# A minibinder against a sheet edge of dipeptidyl aminopeptidase

This site on dipeptidyl aminopeptidase posed a mixed chemical problem. An exposed strand offered backbone hydrogen bonds, but its hydrophobic surroundings lay beside an arginine, a histidine and several carboxylates. A binder had to cover nonpolar surface without leaving those polar groups short of partners.

Target sequence: MECIVHFDVVHPDQVKELRGLIMLEAGKAPTEADFLGMFKDMGYELRLSDKDKLVFTPLNANADYKEIRIRNLDTGEDTYVEDRNLKSVISNLLPPQSKPL

Starting minibinder, 79 residues: SDRIRIIVDDGDDTYEFLVSRGKGNSYMLEGGSPDISSREIDALLRYAVRIFKNEAAATIRMTRSELRRLKDRIYRELQ

All structures and binding effects here were model predictions, and experiments might show otherwise. Each candidate was made from the best design so far, the parent, and compared with it.

## The third strand and first helix

When N25G and S38D were modeled together in the first candidate, the complex was stabilized. Binder S38, in the first helix, had hydrogen-bonded to target R19. The aspartate kept the backbone hydrogen bond, formed a salt bridge with that arginine and rested against target H6. In the third strand, G25 gave up the asparagine's hydrogen bonds to target M23, while neighboring binder S26 gained contacts with target D41. The charge pair was a plausible source of the gain, although neither edit was tested alone. Both were carried forward.

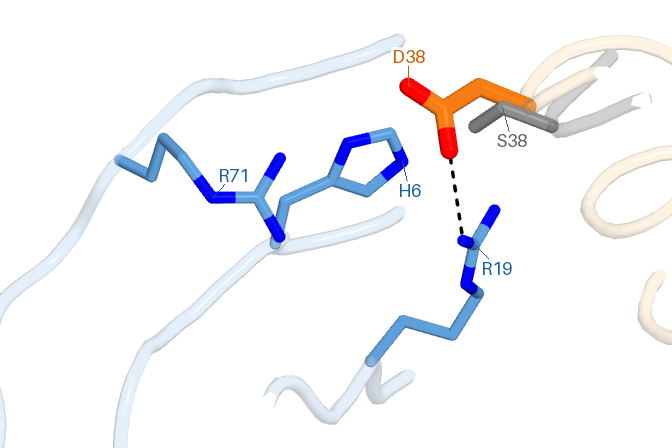
S38D, with the old side chain in gray, the new one in orange, and target H6, R19 and R71 in blue. These views use one predicted model apiece and draw its polar contacts as dashes; only those that persist from model to model count as bonds in the text.

G24L with R46G was predicted to weaken binding severely. Binder R46 had bridged target E2 and D74, lain against target I4 and hydrogen-bonded to the D74 backbone. Glycine did none of this, and the binder shifted, its second helix leaving target D74 and G76. L24 kept the loop's backbone bond to target D41 and added packing there, so losing the arginine between two carboxylates seemed the likelier cause. The parent was retained.

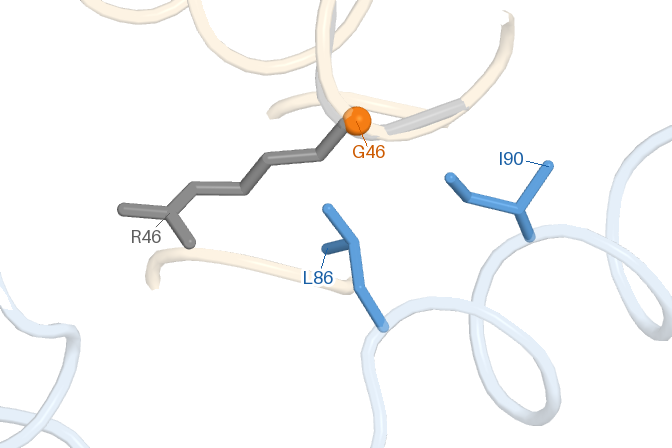
R46G with target L86 and I90, the old binder laid onto the new pose.

The binder bearing E30L and K53R was expected to engage the target about as tightly as the parent did. Binder position 30 only grazed target L18 before and after, and position 53 traded a glancing contact with target M23 for one with target E2. Both were probably too peripheral to matter much, and neither edit was kept.

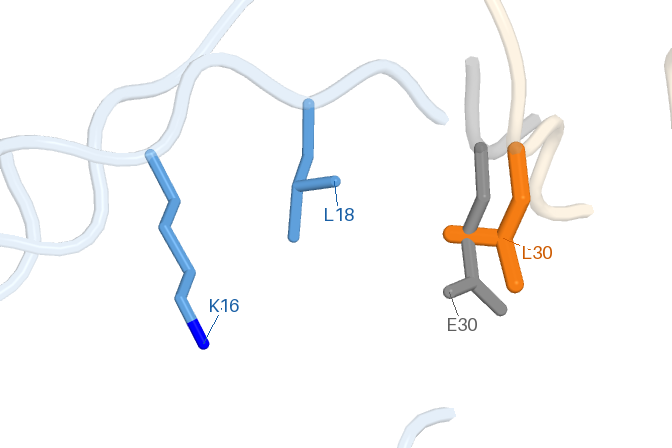
E30L beside target K16 and L18.

## The helix face over the target's sheet

The computed binding call for Y27L, I41L and D42T was a large loss. In the parent, binder Y27 paired backbones with target L21 and leaned on it, I41 lay against target R19, and D42 made a salt bridge to target R19 and a hydrogen bond to target H6. The candidate could not be placed reliably, leaving no new contacts to inspect. A short, branched threonine may have served that polar network poorly, but blame could not be divided among the edits. All were dropped.

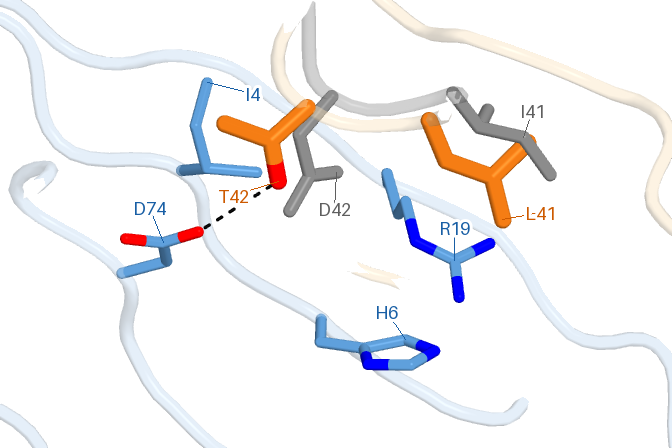
D42T and I41L with target I4, H6, R19 and D74.

With G24K, L45E and V49K, the binder's predicted hold on the target loosened sharply. Binder L45 had covered target I4 and L21, V49 had also touched L21, and the G24 backbone had bonded to target D41. Again no dependable bound arrangement emerged. Placing two charges over a hydrophobic patch would carry a desolvation cost, a reasonable explanation, though the loop lysine could have contributed. The parent stood.

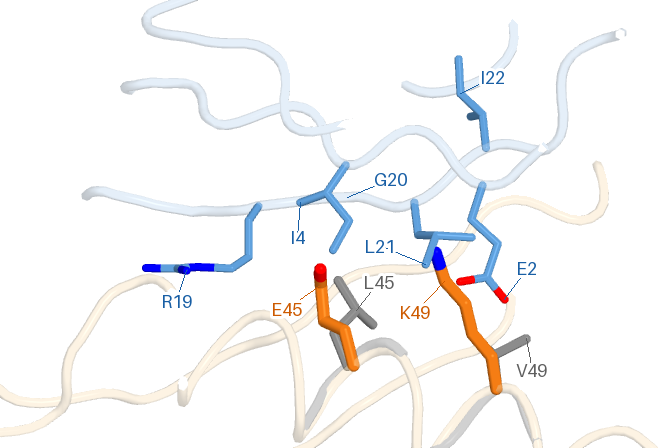
L45E and V49K laid onto the earlier design's pose, with target residues including I4, R19 and L21.

Applied to the parent, L29F and L45V strongly disfavored binding in the model. The contacts did not explain this well: binder F29 kept the backbone pairing and packing with target R19, and V45 still reached target I4 and L21. The larger ring may have fitted poorly, or the beta-branched valine may have strained the helix. Neither edit went forward.

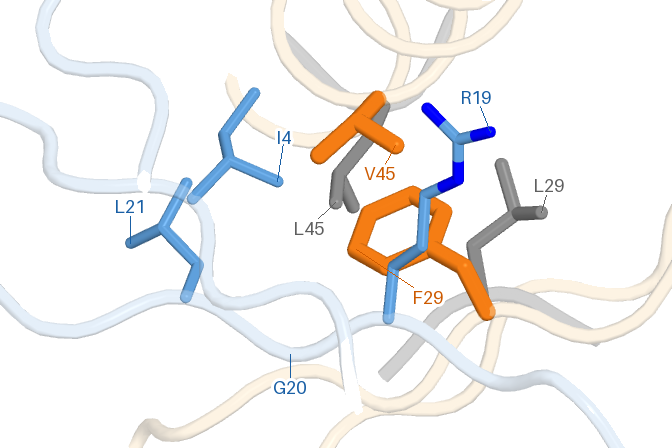
L45V and L29F with target I4, R19, G20 and L21.

## The hairpin and the neighboring helix

When G22F, S26T and A57S were modeled, the complex became more stable. Binder G22, in the second strand, had scarcely reached target D41, whereas phenylalanine lay against both D41 and M42 on a target helix. Across the hairpin, T26 preserved the serine's hydrogen bonds to target D41 and exchanged packing on target M38 for target I22 and M42. Position 57 made no lasting contact either way, while binder R50 gained a salt bridge to target E2. Better burial of the target methionine, a good partner for an aromatic ring, probably helped. This candidate became the parent, with all three edits.

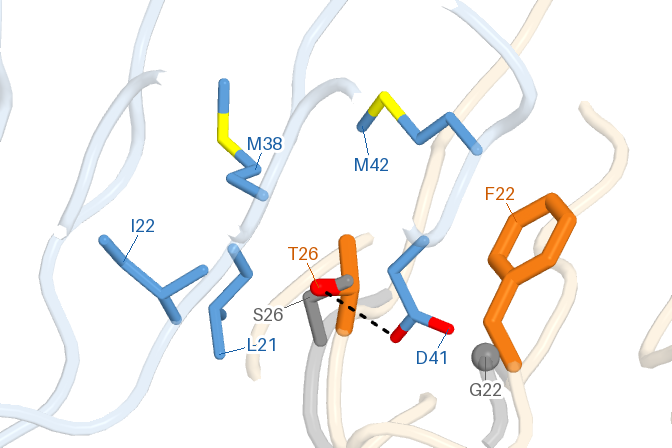
S26T and G22F with target L21, I22, M38, D41 and M42.

R39H, D42H and L45Q together had essentially no effect on predicted binding. Binder H39 lost the arginine's salt bridges to target D74 and E82. H42 gave up the salt bridge to target R19 but hydrogen-bonded to both R19 and D74, removing a close approach of like charges. Q45 still covered target I4 and L21 and added a hydrogen bond to the target R19 backbone. Gains and losses apparently balanced, and the parent stayed.

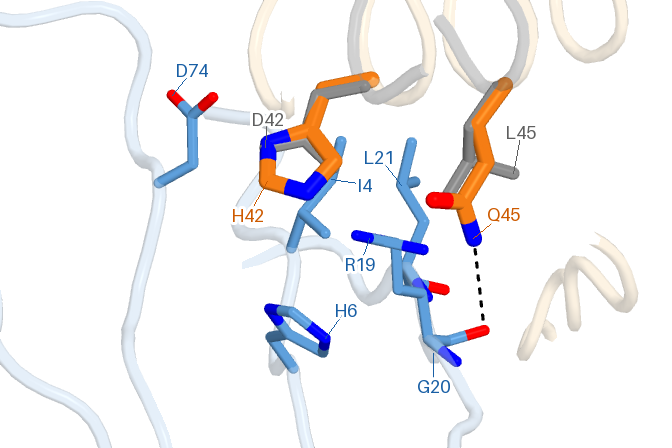
D42H and L45Q among target I4, H6, R19, L21 and D74.

The candidate bearing F22G and N54R was predicted to engage the target less tightly than the parent did. Removing the ring erased its packing against target D41 and M42, while binder position 54 had no steady contact as either residue. That pointed to the phenylalanine as the useful side chain, and the candidate was set aside.

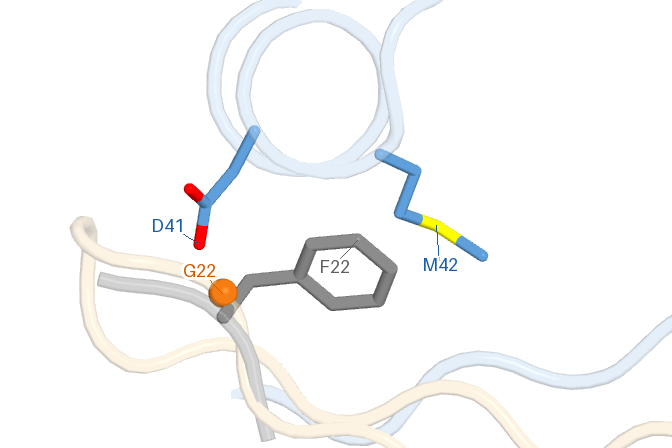
F22G beside target D41 and M42.

For R3E with L45M, the computed call was no change in binding. Binder position 3 remained off the interface. M45 retained target I4 and L21 and spread onto target R19 and G20, but binder residues 24 to 26 lost their backbone bonds to target D41. The wider packing brought no net benefit, and neither edit was adopted.

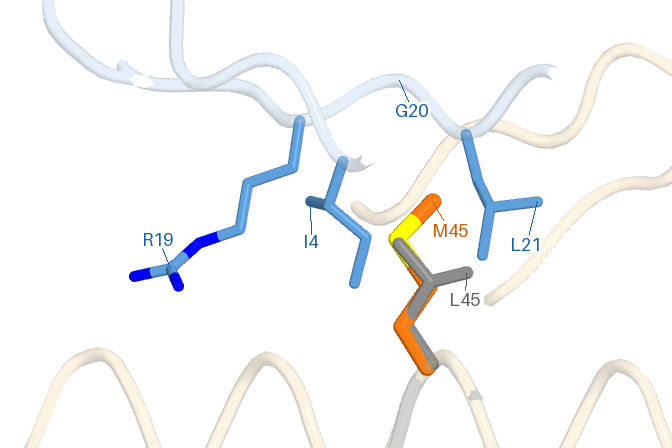
L45M with target I4, R19, G20 and L21.

## Around the target's arginine and beyond

With F22G, D38E and I41L, the modeled hold on the target loosened. The ring's contacts with target D41 and M42 disappeared again. Binder E38 kept a salt bridge to target R19, but left target H6 and brought its charge near target E17. L41 packed against target R19 much as isoleucine had, while binder L29 lost its pairing with that residue. Several of these changes could have hurt, and the parent was kept.

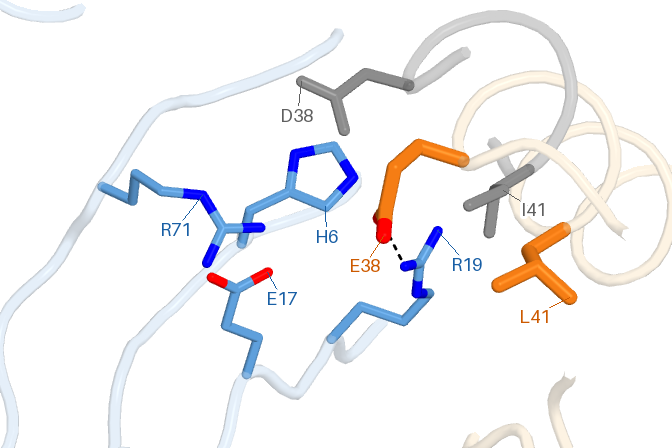
D38E and I41L with target H6, E17, R19 and R71.

Applied without the edit at position 41, F22G and D38E also disfavored predicted binding, so I41L was not needed for a loss. Binder E38 again approached target E17, this time keeping only its backbone bond to target R19. The longer acid looked less well placed than aspartate, but because the ring at position 22 was missing too, its own cost remained uncertain. Both edits were discarded.

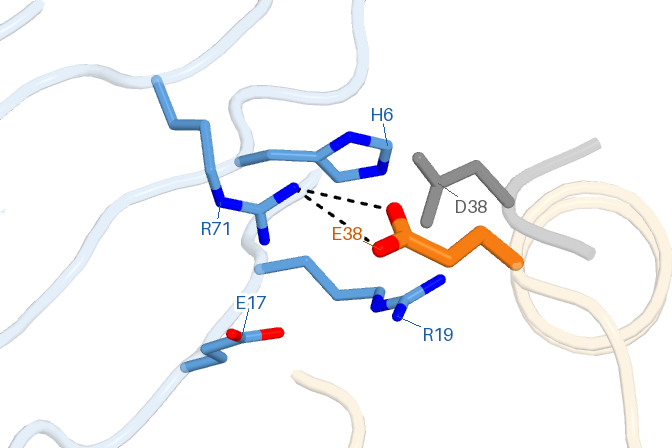
D38E with target H6, E17, R19 and R71.

When K53A and R69E were modeled, the complex was practically unaffected. These binder positions, in the first and second helices respectively, had no persistent target contact before or after, which presumably explained why even a charge reversal passed unnoticed. The parent remained.

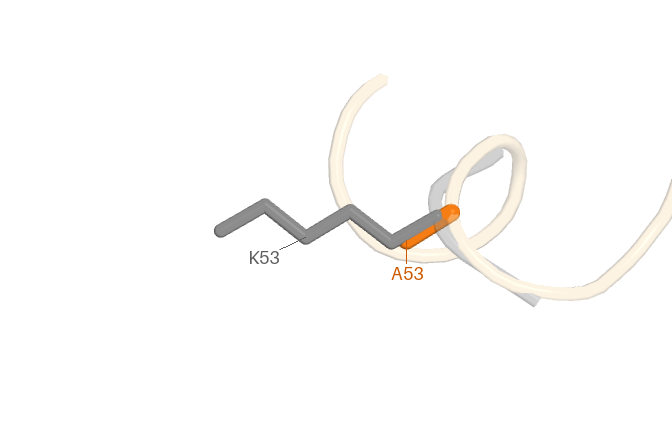
K53A, with no target residue near enough to be drawn.

F22W with D42V greatly weakened predicted binding. Binder W22 still touched target M42 but no longer target D41. V42 stayed against target I4 and D74, yet could form neither the hydrogen bond to target H6 nor the salt bridge to target R19. Binder D38 and R46 also lost hydrogen bonds. Taken with the threonine and histidine candidates, this suggested that position 42 needed a polar group able to reach target R19, though the bulkier tryptophan may have shared the blame. Neither edit was retained.

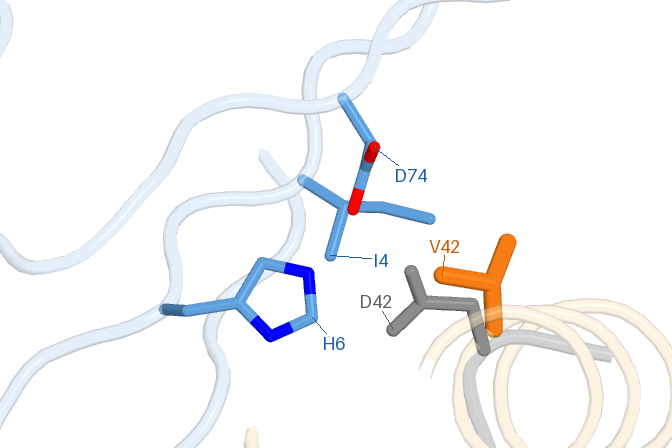
D42V with target I4, H6 and D74, the old binder laid onto the new pose.

## Strand and helix contacts around target L21

The binder bearing T26V and Y27F was expected to bind about as tightly as the parent. V26 kept the threonine's packing and added target M38, while the hairpin lost hydrogen bonds to target D41, so extra nonpolar contact may have offset the polar loss. F27 preserved both the backbone pairing and the packing with target L21, suggesting that the tyrosine hydroxyl was dispensable. The edits were not taken up.

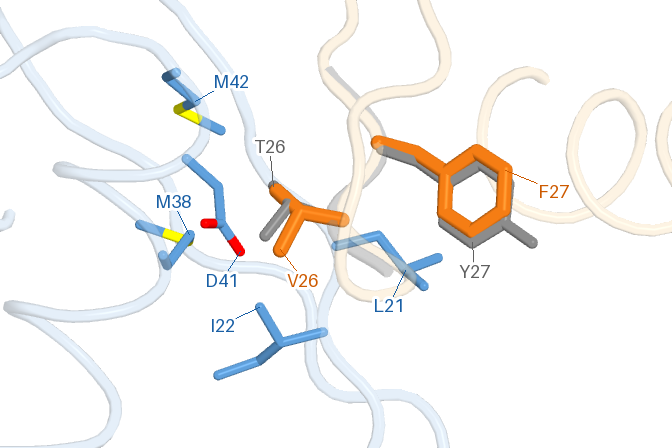
T26V and Y27F with target L21, I22, M38, D41 and M42.

The predicted call for L45A with R50Y was no appreciable change. Binder A45 only brushed target I4 and L21, which leucine had covered, and Y50 lost the arginine's salt bridge to target E2. No new contact accounted for this tolerance, so both original side chains may have contributed less than the structure implied. The parent was left in place.

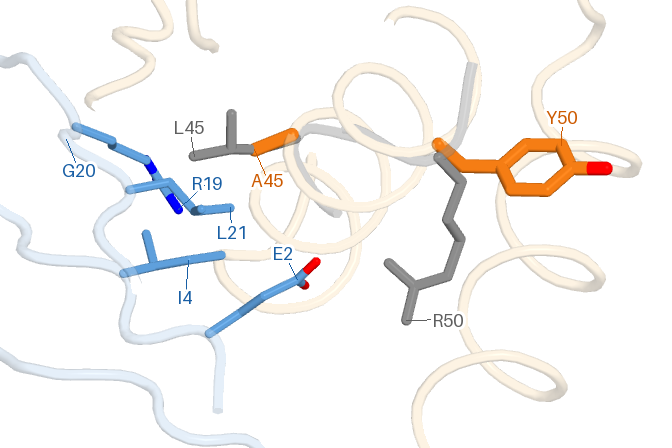
L45A and R50Y with target E2, I4, R19, G20 and L21.

## The whole interface

The best design was the seventh candidate, carrying G22F, N25G, S26T, S38D and A57S. It was predicted to bind far better than the starting design, with a confidently modeled interface.

Final sequence: SDRIRIIVDDGDDTYEFLVSRFKGGTYMLEGGSPDISDREIDALLRYAVRIFKNEASATIRMTRSELRRLKDRIYRELQ

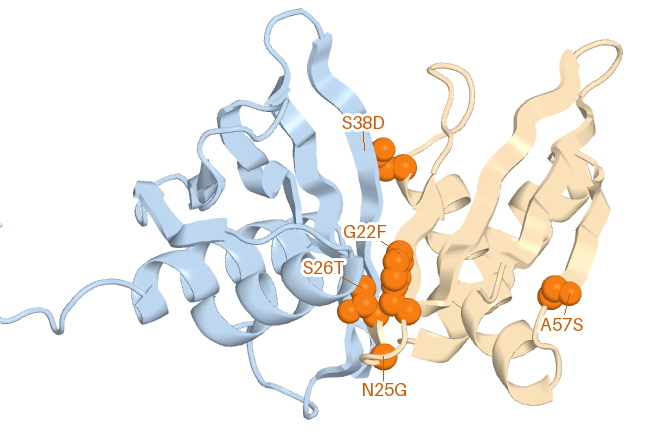
The final complex, with the target in pale blue, the binder in pale orange and side chains that differ from the start as orange spheres.

The predictions favored a binder that paired its third strand with the target's sheet, through the backbones of binder Y27 and L29 against target L21 and R19. Beside that pairing, they favored phenylalanine over glycine at binder position 22, covering target D41 and M42. Threonine or valine served at position 26, and tyrosine or phenylalanine at 27.

On the binder's first helix, the preferred pattern was aspartate at 38 for target R19, a polar partner for the same arginine at 42 (aspartate or histidine), and arginine at 46 between target E2 and D74. Binder position 45 was more forgiving, accepting leucine, methionine, glutamine or alanine, and edits at outlying positions such as 3, 53 and 69 brought no evident gain.

The predictions argued against removing binder F22 or R46, placing short beta-branched residues at 42, putting charges at 45 and 49 over the target's hydrophobic patch, and combining L29F with L45V. Because every candidate carried several edits, these preferences at single positions remained inferences.